Student: The target is a response regulator receiver domain-containing protein from Paucidesulfovibrio. Its site mixes greasy side chains with acids and arginines, so how does a nanobody cover the first while suiting the charges of the rest?

Target: MNRNEIMILIVDRNPHVREFLGREFRSRGFGICAAGSAEAMRCRLASSTRPDLVILDPDLPPYGEDALLGELCSAHPDLPLVLHGHGVGDYSCPGPGVIELVEKSGRTDALGAAVDRALWRASRRTDAL

Starting nanobody: QVQLVESVGGLVQPGDSLRLSCAASGPTFSILVWAWFRQVPGKEREFVSHIFMTGTTEYADSVEGRFTISRDSAKRTVYLQMNTLAPEDTAAYYCAADTLPRDYGPSLSFDASWGQGTLVTVSS

Structure prediction before any mutation:
């Protein structure tokens, strides 16, 4: 794994969404990995090349949406999250974690902006830009 | 350490256009955001524009509609197209970039790199 890439993990039960978002963000210079289940997500998060940001549709049966988000926020508090789903407006992480909320649509501009904001908010920097 | 080199600026007339470029050299770290700032002598450096990895842009109110930031990732270069220039746009222009010389650890770490600046003069 090249240390120079910013890695996004796309977690969505729908394989067509994973493929679409993967193409869109790879074309913007991100490294991409994907998971279709909570177990696949956990495997990716445990790997030696841990992602830098997660795009998550919290509708990931059989788990309840709050339980999955709570798990991520508690186990990976420094990992920025972008929730990408339907009706996601009131989610929050307990604690200092970075979370952005995006309603699913047929466009990626709002999702892209949320990814940018989440990385910016989570970054440690020597100088302000 | 990534190094940023701006193009040569210029002396132009009010209403003219000018395009600045800034190229990154050195390590090929990801660039989260490219930015342009400007500074008039005796004043604080002020924000002009950002462009982020996914293409999101932001502009200072004083330049919105007249300036356009863009980038070419293959050339590791950012551009500032400046249209409808006015005397108040006279300044030293600096490019900047947040790059990822990531430490091994759970947190993202970005360092800002700055160009040396280039003078743009719009005659009055």
């Amino acid at each position: 794994m090249n240390r120079n890439e910013i890695m996004i993990l796309i977690v969505d039960r729908n394989p067509h969404v994973r493929e679409f978002l993967g193409r869109e963000f790879r074309s913007r210079g991100f490294g991409i990995c994907a998971a279709g289940s909570a177990e696949a997500m956990r495997c990716r998060l445990a790997s030696s090349t841990r992602p830098d940001l997660v795009i998550l549709d919290p509708d990931l049966p059989p788990y309840g949406e709050d339980a999955l988000l709570g798990e991520l926020c508690s186990a990976h508090p420094d990992l920025p999250l972008v929730l990408h789903g339907h009706g996601v407006g009131d989610y929050s992480c307990p604690g200092p974690g970075v979370i952005e909320l995006v309603e699913k649509s047929g466009r990626t501009d709002a999702l892209g902006a949320a990814v940018d904001r989440a990385l910016w908010r989570a970054s440690r920097r020597t100088d302000a830009l | 350490q990534v190094q940023l080199v701006e193009s040569v600026g210029g002396l132009v007339q009010p209403g003219d256009s000018l395009r600045l470029s800034c190229a990154a050299s050195g390590p090929t770290f990801s660039i989260l955001v490219w930015a342009w700032f400007r500074q008039v002598p005796g004043k604080e450096r002020e924000f002009v524009s950002h462009i982020f990895m996914t293409g999101t842009t932001e502009y200072a109110d004083s330049v919105e509609g007249r300036f356009t930031i863009s980038r070419d990732s293959a050339k590791r270069t950012v551009y500032l197209q400046m249209n409808t220039l006015a005397p108040e746009d006279t300044a030293a222009y600096y490019c900047a970039a947040d790059t990822l010389p990531r430490d091994y650890g759970p947190s993202l770490s970005f360092d800002a790199s700055w160009g040396q600046g280039t003078l743009v003069t719009v005659s009055s």

Tutor: That takes trying changes against the baseline, the best design so far. All structures and binding outcomes here are computed predictions, not measurements. Numbering is sequential along each chain, with no antibody scheme.

Student: Is p.Arg102Glu + p.Ala112Tyr favourable for binding?

Tutor: It is predicted to be highly unfavourable, with no reliable pose. Binder Arg102 forms a salt bridge with target Asp52, which glutamate would plausibly repel. Tyrosine may also crowd target Asp127 and Leu129, where alanine fits.

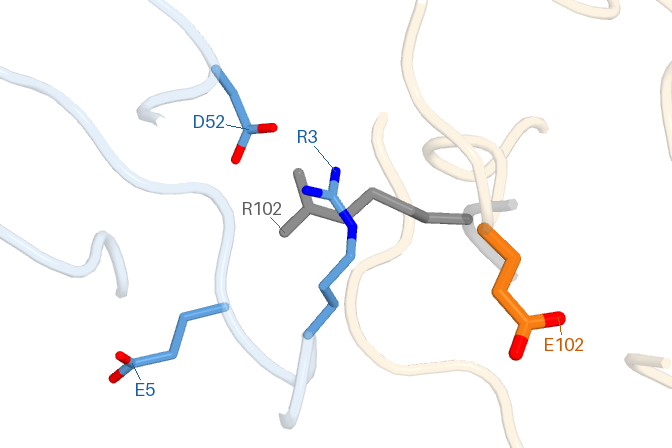
The p.Arg102Glu change near target Arg3, Glu5 and Asp52, with the old side chain gray, the new orange and target residues blue. Only one of the repeated predictions is pictured each time, with dashes for its possible hydrogen bonds; the description keeps to bonds found in a majority of the models.

Student: Does p.Thr28Ile + p.Tyr104Met give a stronger or weaker binder?

Tutor: Weaker, by prediction. Methionine reaches target Arg3, but isoleucine cannot keep threonine's hydrogen bond to target Asn4. Binder Ser30 loses its bonds there too.

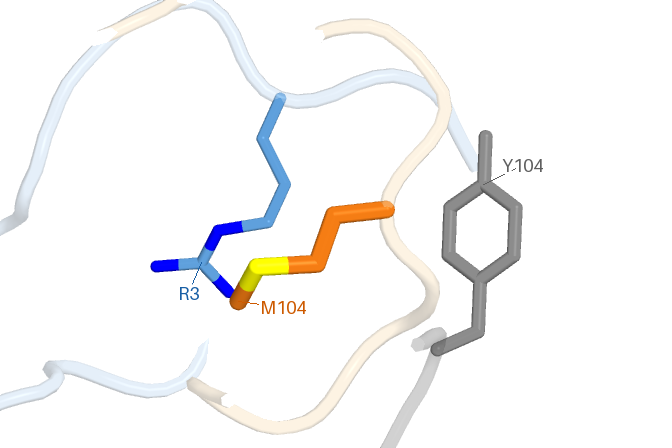
The p.Tyr104Met change beside target Arg3, with the old binder laid onto the new pose.

Student: Does p.Thr54Ala + p.Ala112Asp bind more or less avidly?

Tutor: More avidly in the model, so it becomes the baseline. Binder Ala54 gives up threonine's side-chain bond to target Asp116 but keeps the backbone one, nestling against target Phe30, Gly112 and Val115. A small residue may sit better there. Binder Asp112 makes no lasting contact, and the credit cannot be divided.

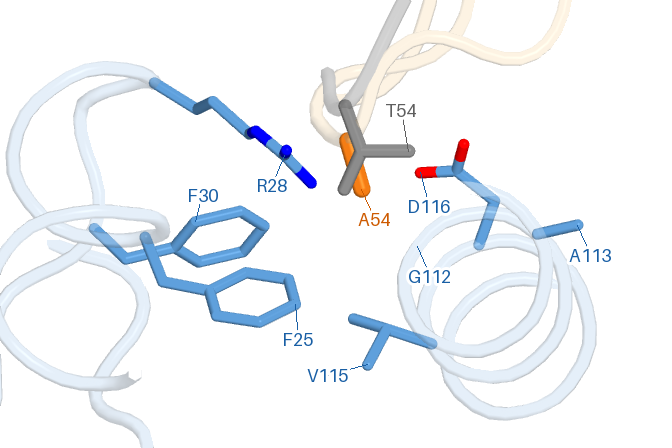
The p.Thr54Ala change among target Arg28, Phe30, Gly112, Val115 and Asp116.

Student: What does p.Asp98Arg + p.Leu100Val do to the complex?

Tutor: It is predicted to strengthen it, and both are kept. The pose shifts. Binder position 98 trades a salt bridge with target Arg125 for contact with target Trp120 and a hydrogen bond to target Ser123, as suits arginine's long stem and polar tip. Valine, like leucine, touches target Ile6.

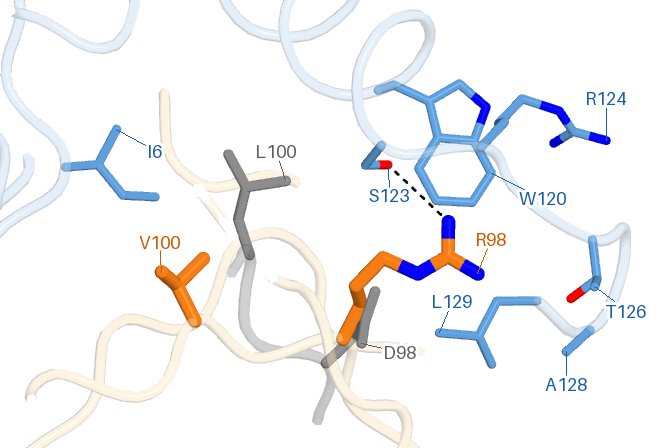
The p.Asp98Arg + p.Leu100Val changes near target Ile6, Trp120, Ser123 and Leu129.

Student: Would p.Leu32Asp + p.Leu108Asn be favourable?

Tutor: Very unfavourable, the model says. The binder's leucines lie against target Leu119 and Asp52 respectively, and both contacts vanish. A charge beside that greasy leucine is probably costly.

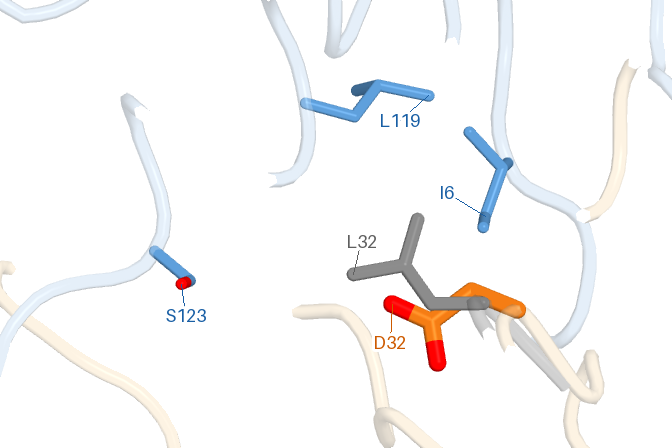
The p.Leu32Asp change near target Ile6, Leu119 and Ser123.

Student: Stronger or weaker with p.Ala35Ile + p.Arg102Lys + p.Asp103Glu?

Tutor: Neither; predicted binding is comparable, so the baseline stands. Lysine keeps arginine's charge and its contact with target Asn4. The other two positions hardly touch the target before or after.

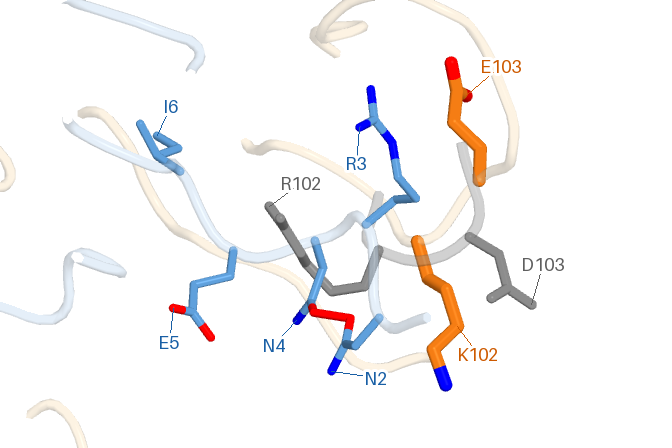
The p.Arg102Lys + p.Asp103Glu changes near target Arg3 and Asn4.

Student: How avidly does p.Ala35Ile + p.Ala54Asp bind?

Tutor: Far less avidly, by prediction, and no trustworthy pose emerges. Binder Ile35 is tolerated in the previous step, so suspicion falls on Asp54, which would put an acid against target Phe30 and near target Asp116.

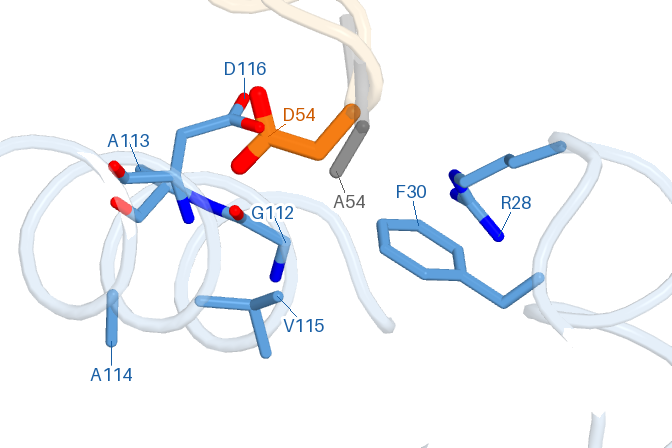
The p.Ala54Asp variant laid onto the earlier pose, near target Phe30, Gly112 and Asp116.

Student: What is the effect of p.Ser30Tyr + p.Val100Thr?

Tutor: The modelled complex weakens. Tyrosine spreads over target Asn4, Glu5 and Ile6, but threonine loses valine's contact with that Ile6. Making this spot polar may cost more than the ring adds.

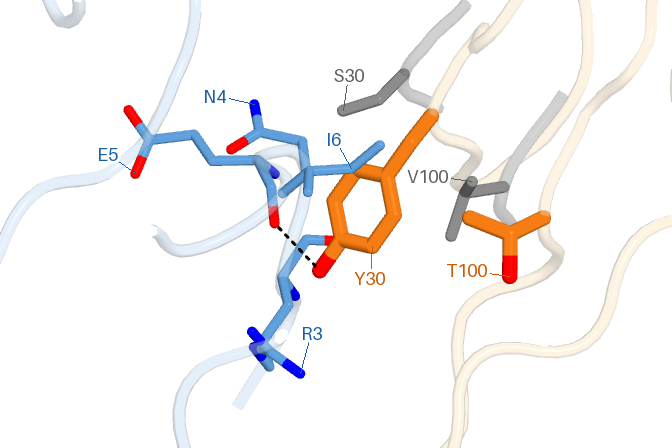
The p.Ser30Tyr + p.Val100Thr changes near target Asn4, Glu5 and Ile6.

Student: Is p.Tyr104Ser + p.Pro106Gly + p.Ser107Arg a favourable set?

Tutor: Yes, it is predicted to be, and all three carry forward. Binder positions 104 and 106 give up only glancing contacts. Unlike serine, Arg107 reaches target Asp78 for a salt bridge, despite lying against the like-charged target Arg50. Binder Thr28 and Ser30 also regain bonds to target Asn4, so the bridge may be only part of the gain.

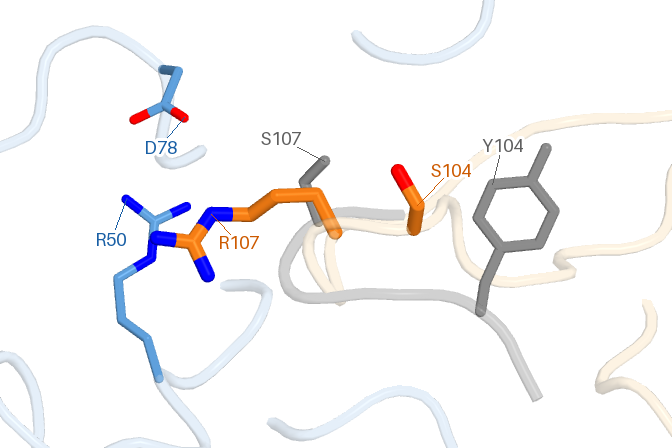
The p.Tyr104Ser + p.Ser107Arg changes, with target Arg50 and Asp78.

Student: Is p.Leu32Trp + p.Asp112Tyr a stronger binder?

Tutor: It is predicted to be much weaker. Tryptophan adds target Ile6 and Trp120 to the Leu119 contact, while tyrosine stays on target Leu129. But binder Arg98 leaves target Trp120, and binder Met53 loses its backbone bond to target Asp116, suggesting that bulk displaces the neighbours.

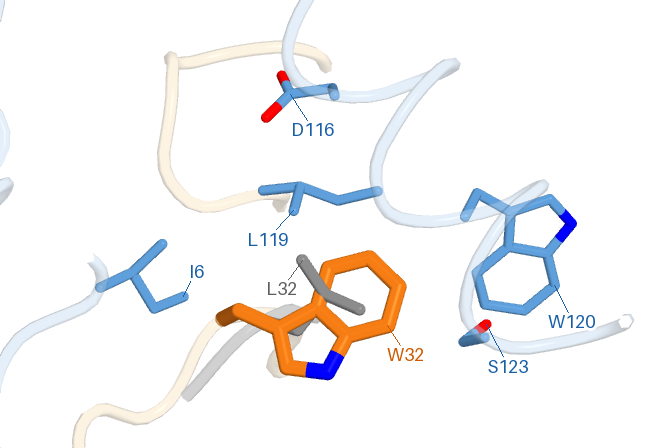
The p.Leu32Trp change among target Ile6, Leu119 and Trp120.

Student: More or less avid with p.Thr28Asn + p.Ser30Pro?

Tutor: About equally avid in the prediction, so neither is adopted. Both positions lose their hydrogen bonds to target Asn4, but proline rests on target Asn4, Glu5 and Ile6, perhaps compensating.

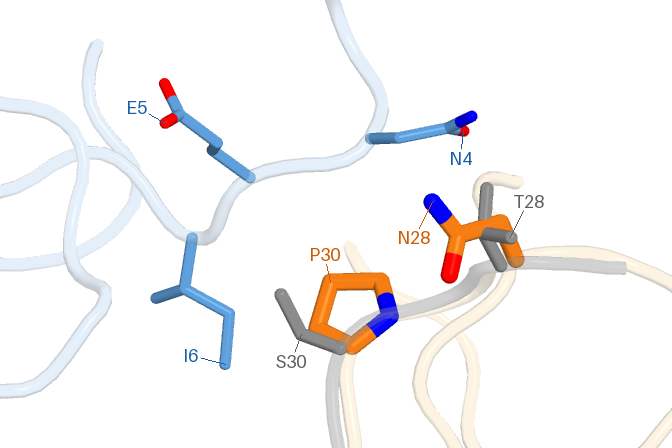
The p.Thr28Asn + p.Ser30Pro changes near target Asn4, Glu5 and Ile6.

Student: How does p.Leu108Ile + p.Phe110Val + p.Asp112Ser affect the complex?

Tutor: It is expected to weaken it. Isoleucine loses target Ile6 and only grazes target Asp52, while valine keeps target Ser123 but loses Ala122. Serine swaps target Leu129 for a hydrogen bond to Asp127, apparently too little to repay the lost packing.

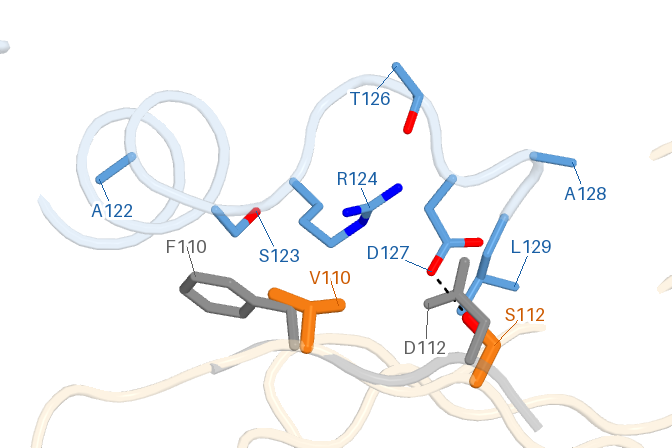
The p.Phe110Val + p.Asp112Ser changes near target Ala122, Ser123, Asp127 and Leu129.

Student: Does p.Ala54Met + p.Ala96Phe + p.Arg102Gln favour binding?

Tutor: No, the prediction is unfavourable. Methionine touches more than alanine, including target Phe25 and Arg28, but glutamine loses arginine's bonds to the target's Arg3 and Glu5 backbone and its Asp52 salt bridge. Phenylalanine finds no steady partner. The lost charge is one plausible cause.

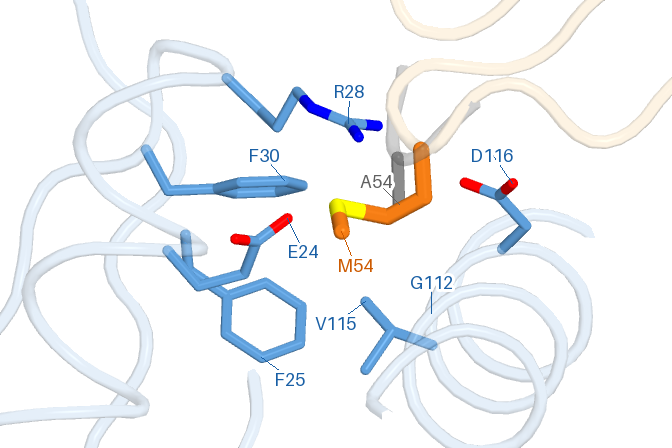
The p.Ala54Met change among target Phe25, Arg28, Phe30 and Asp116.

Student: Would you call p.Ser30Gln + p.Arg98Tyr stronger or weaker?

Tutor: Weaker, as modelled. Tyrosine still covers target Trp120 and Leu129 and bonds to Ser123, but lacks arginine's bonds to target Thr126, which may matter. Glutamine exchanges serine's bonds to target Asn4 for others to the target's Ile6 and Gly29 backbone.

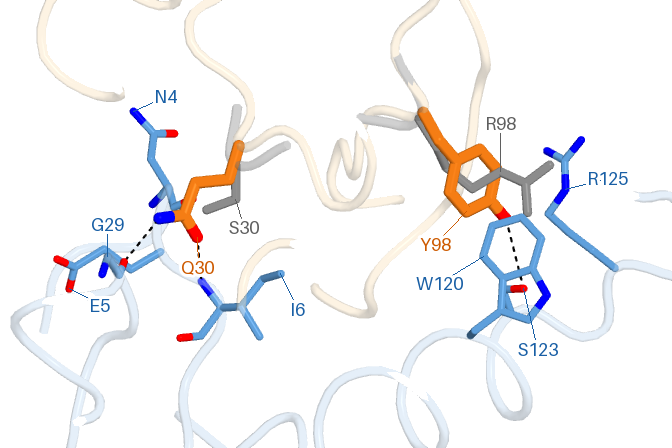
The p.Ser30Gln + p.Arg98Tyr changes near target Asn4, Ile6, Trp120 and Ser123.

Student: And the avidity of p.Leu32Met + p.Val33Ala + p.Arg107Pro?

Tutor: Predicted to fall. Methionine reaches beyond target Leu119 to Ile6, Trp120 and Ser123, and alanine still touches that Trp120. Proline, however, forfeits the salt bridge to target Asp78, and bonds to target Asn4 disappear. Either loss could contribute.

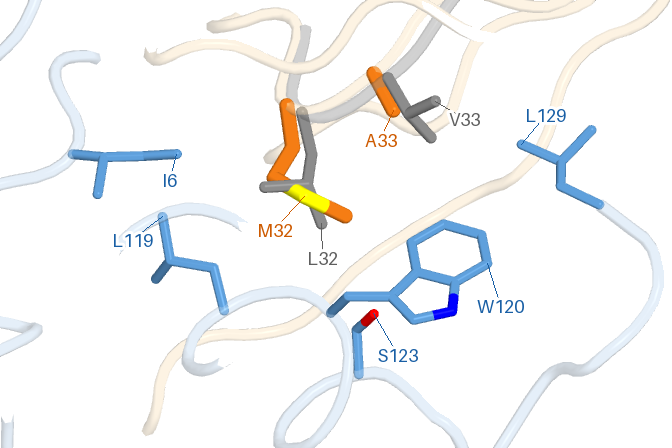
The p.Leu32Met + p.Val33Ala changes near target Ile6, Leu119 and Trp120.

Student: What does p.Phe52Leu + p.Gly55Leu do to its strength?

Tutor: It lowers the computed strength. Without its ring, binder position 52 loses target Trp120, as does binder Arg98. Binder Leu55 meets target Arg28 but drops glycine's backbone bond to target Asp116, possibly because the loop needs glycine's flexibility.

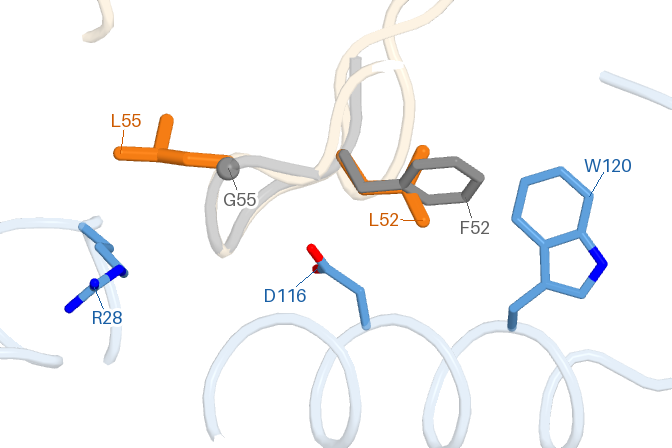
The p.Phe52Leu + p.Gly55Leu changes near target Arg28, Asp116 and Trp120.

Student: Is p.Phe29Leu + p.Leu32Asn favourable?

Tutor: It is predicted to be neutral, and the baseline stays. Binder position 29 only brushes target Asn4 either way. Asparagine keeps leucine's contact with target Leu119, suggesting that modest size and no charge matter more here than greasiness.

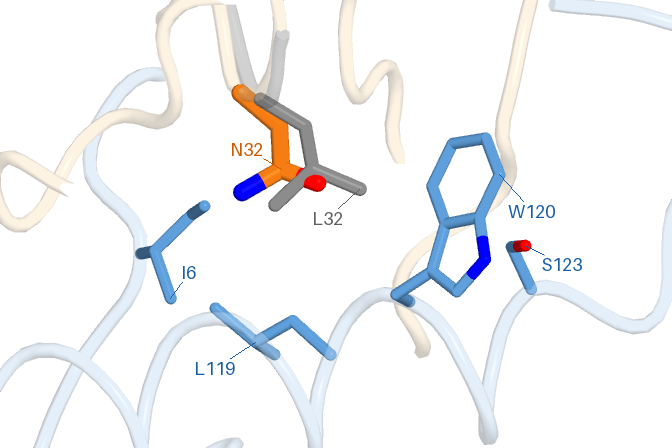
The p.Leu32Asn change near target Ile6, Leu119 and Trp120.

Student: Which design comes out best?

Tutor: The one carrying p.Thr54Ala + p.Asp98Arg + p.Leu100Val + p.Tyr104Ser + p.Pro106Gly + p.Ser107Arg + p.Ala112Asp. It is predicted to bind far better than the start, with a confidently modelled interface.

Final nanobody: QVQLVESVGGLVQPGDSLRLSCAASGPTFSILVWAWFRQVPGKEREFVSHIFMAGTTEYADSVEGRFTISRDSAKRTVYLQMNTLAPEDTAAYYCAARTVPRDSGGRLSFDDSWGQGTLVTVSS

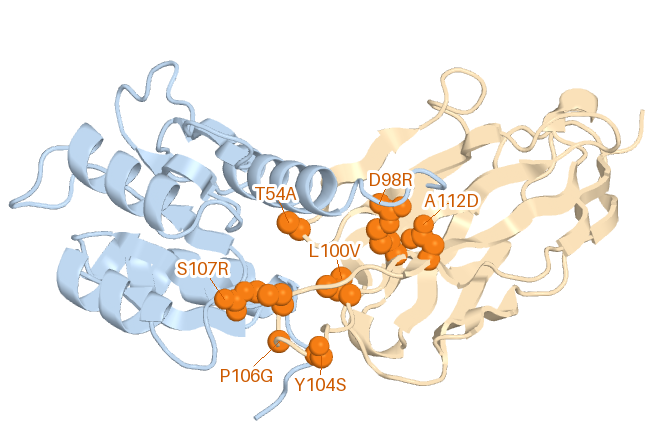
The final complex, with the target pale blue, the binder pale orange and side chains that differ from the start as orange spheres.

Student: So what does this target want from a binder?

Tutor: The predictions favour a compact CDR2 around target Asp116, with binder Ala54 and Gly55 bonding through their backbone and Phe52 against target Trp120. In CDR3, they favour Arg98 spanning target Trp120, Ser123 and Thr126, a positive residue at 102 near target Asp52, and Arg107 reaching target Asp78. Binder Val100, Leu108 and Phe110 supply nonpolar packing on target Ile6, Ala122 and Ser123, and position 32 suits a modest, uncharged side chain against target Leu119.

They disfavour acids at binder positions 32, 54 and 102, and big rings at 32 and 112, though these changes all come with others, so individual blame is inferred. Extra contacts alone are a poor guide when established hydrogen bonds and salt bridges are lost.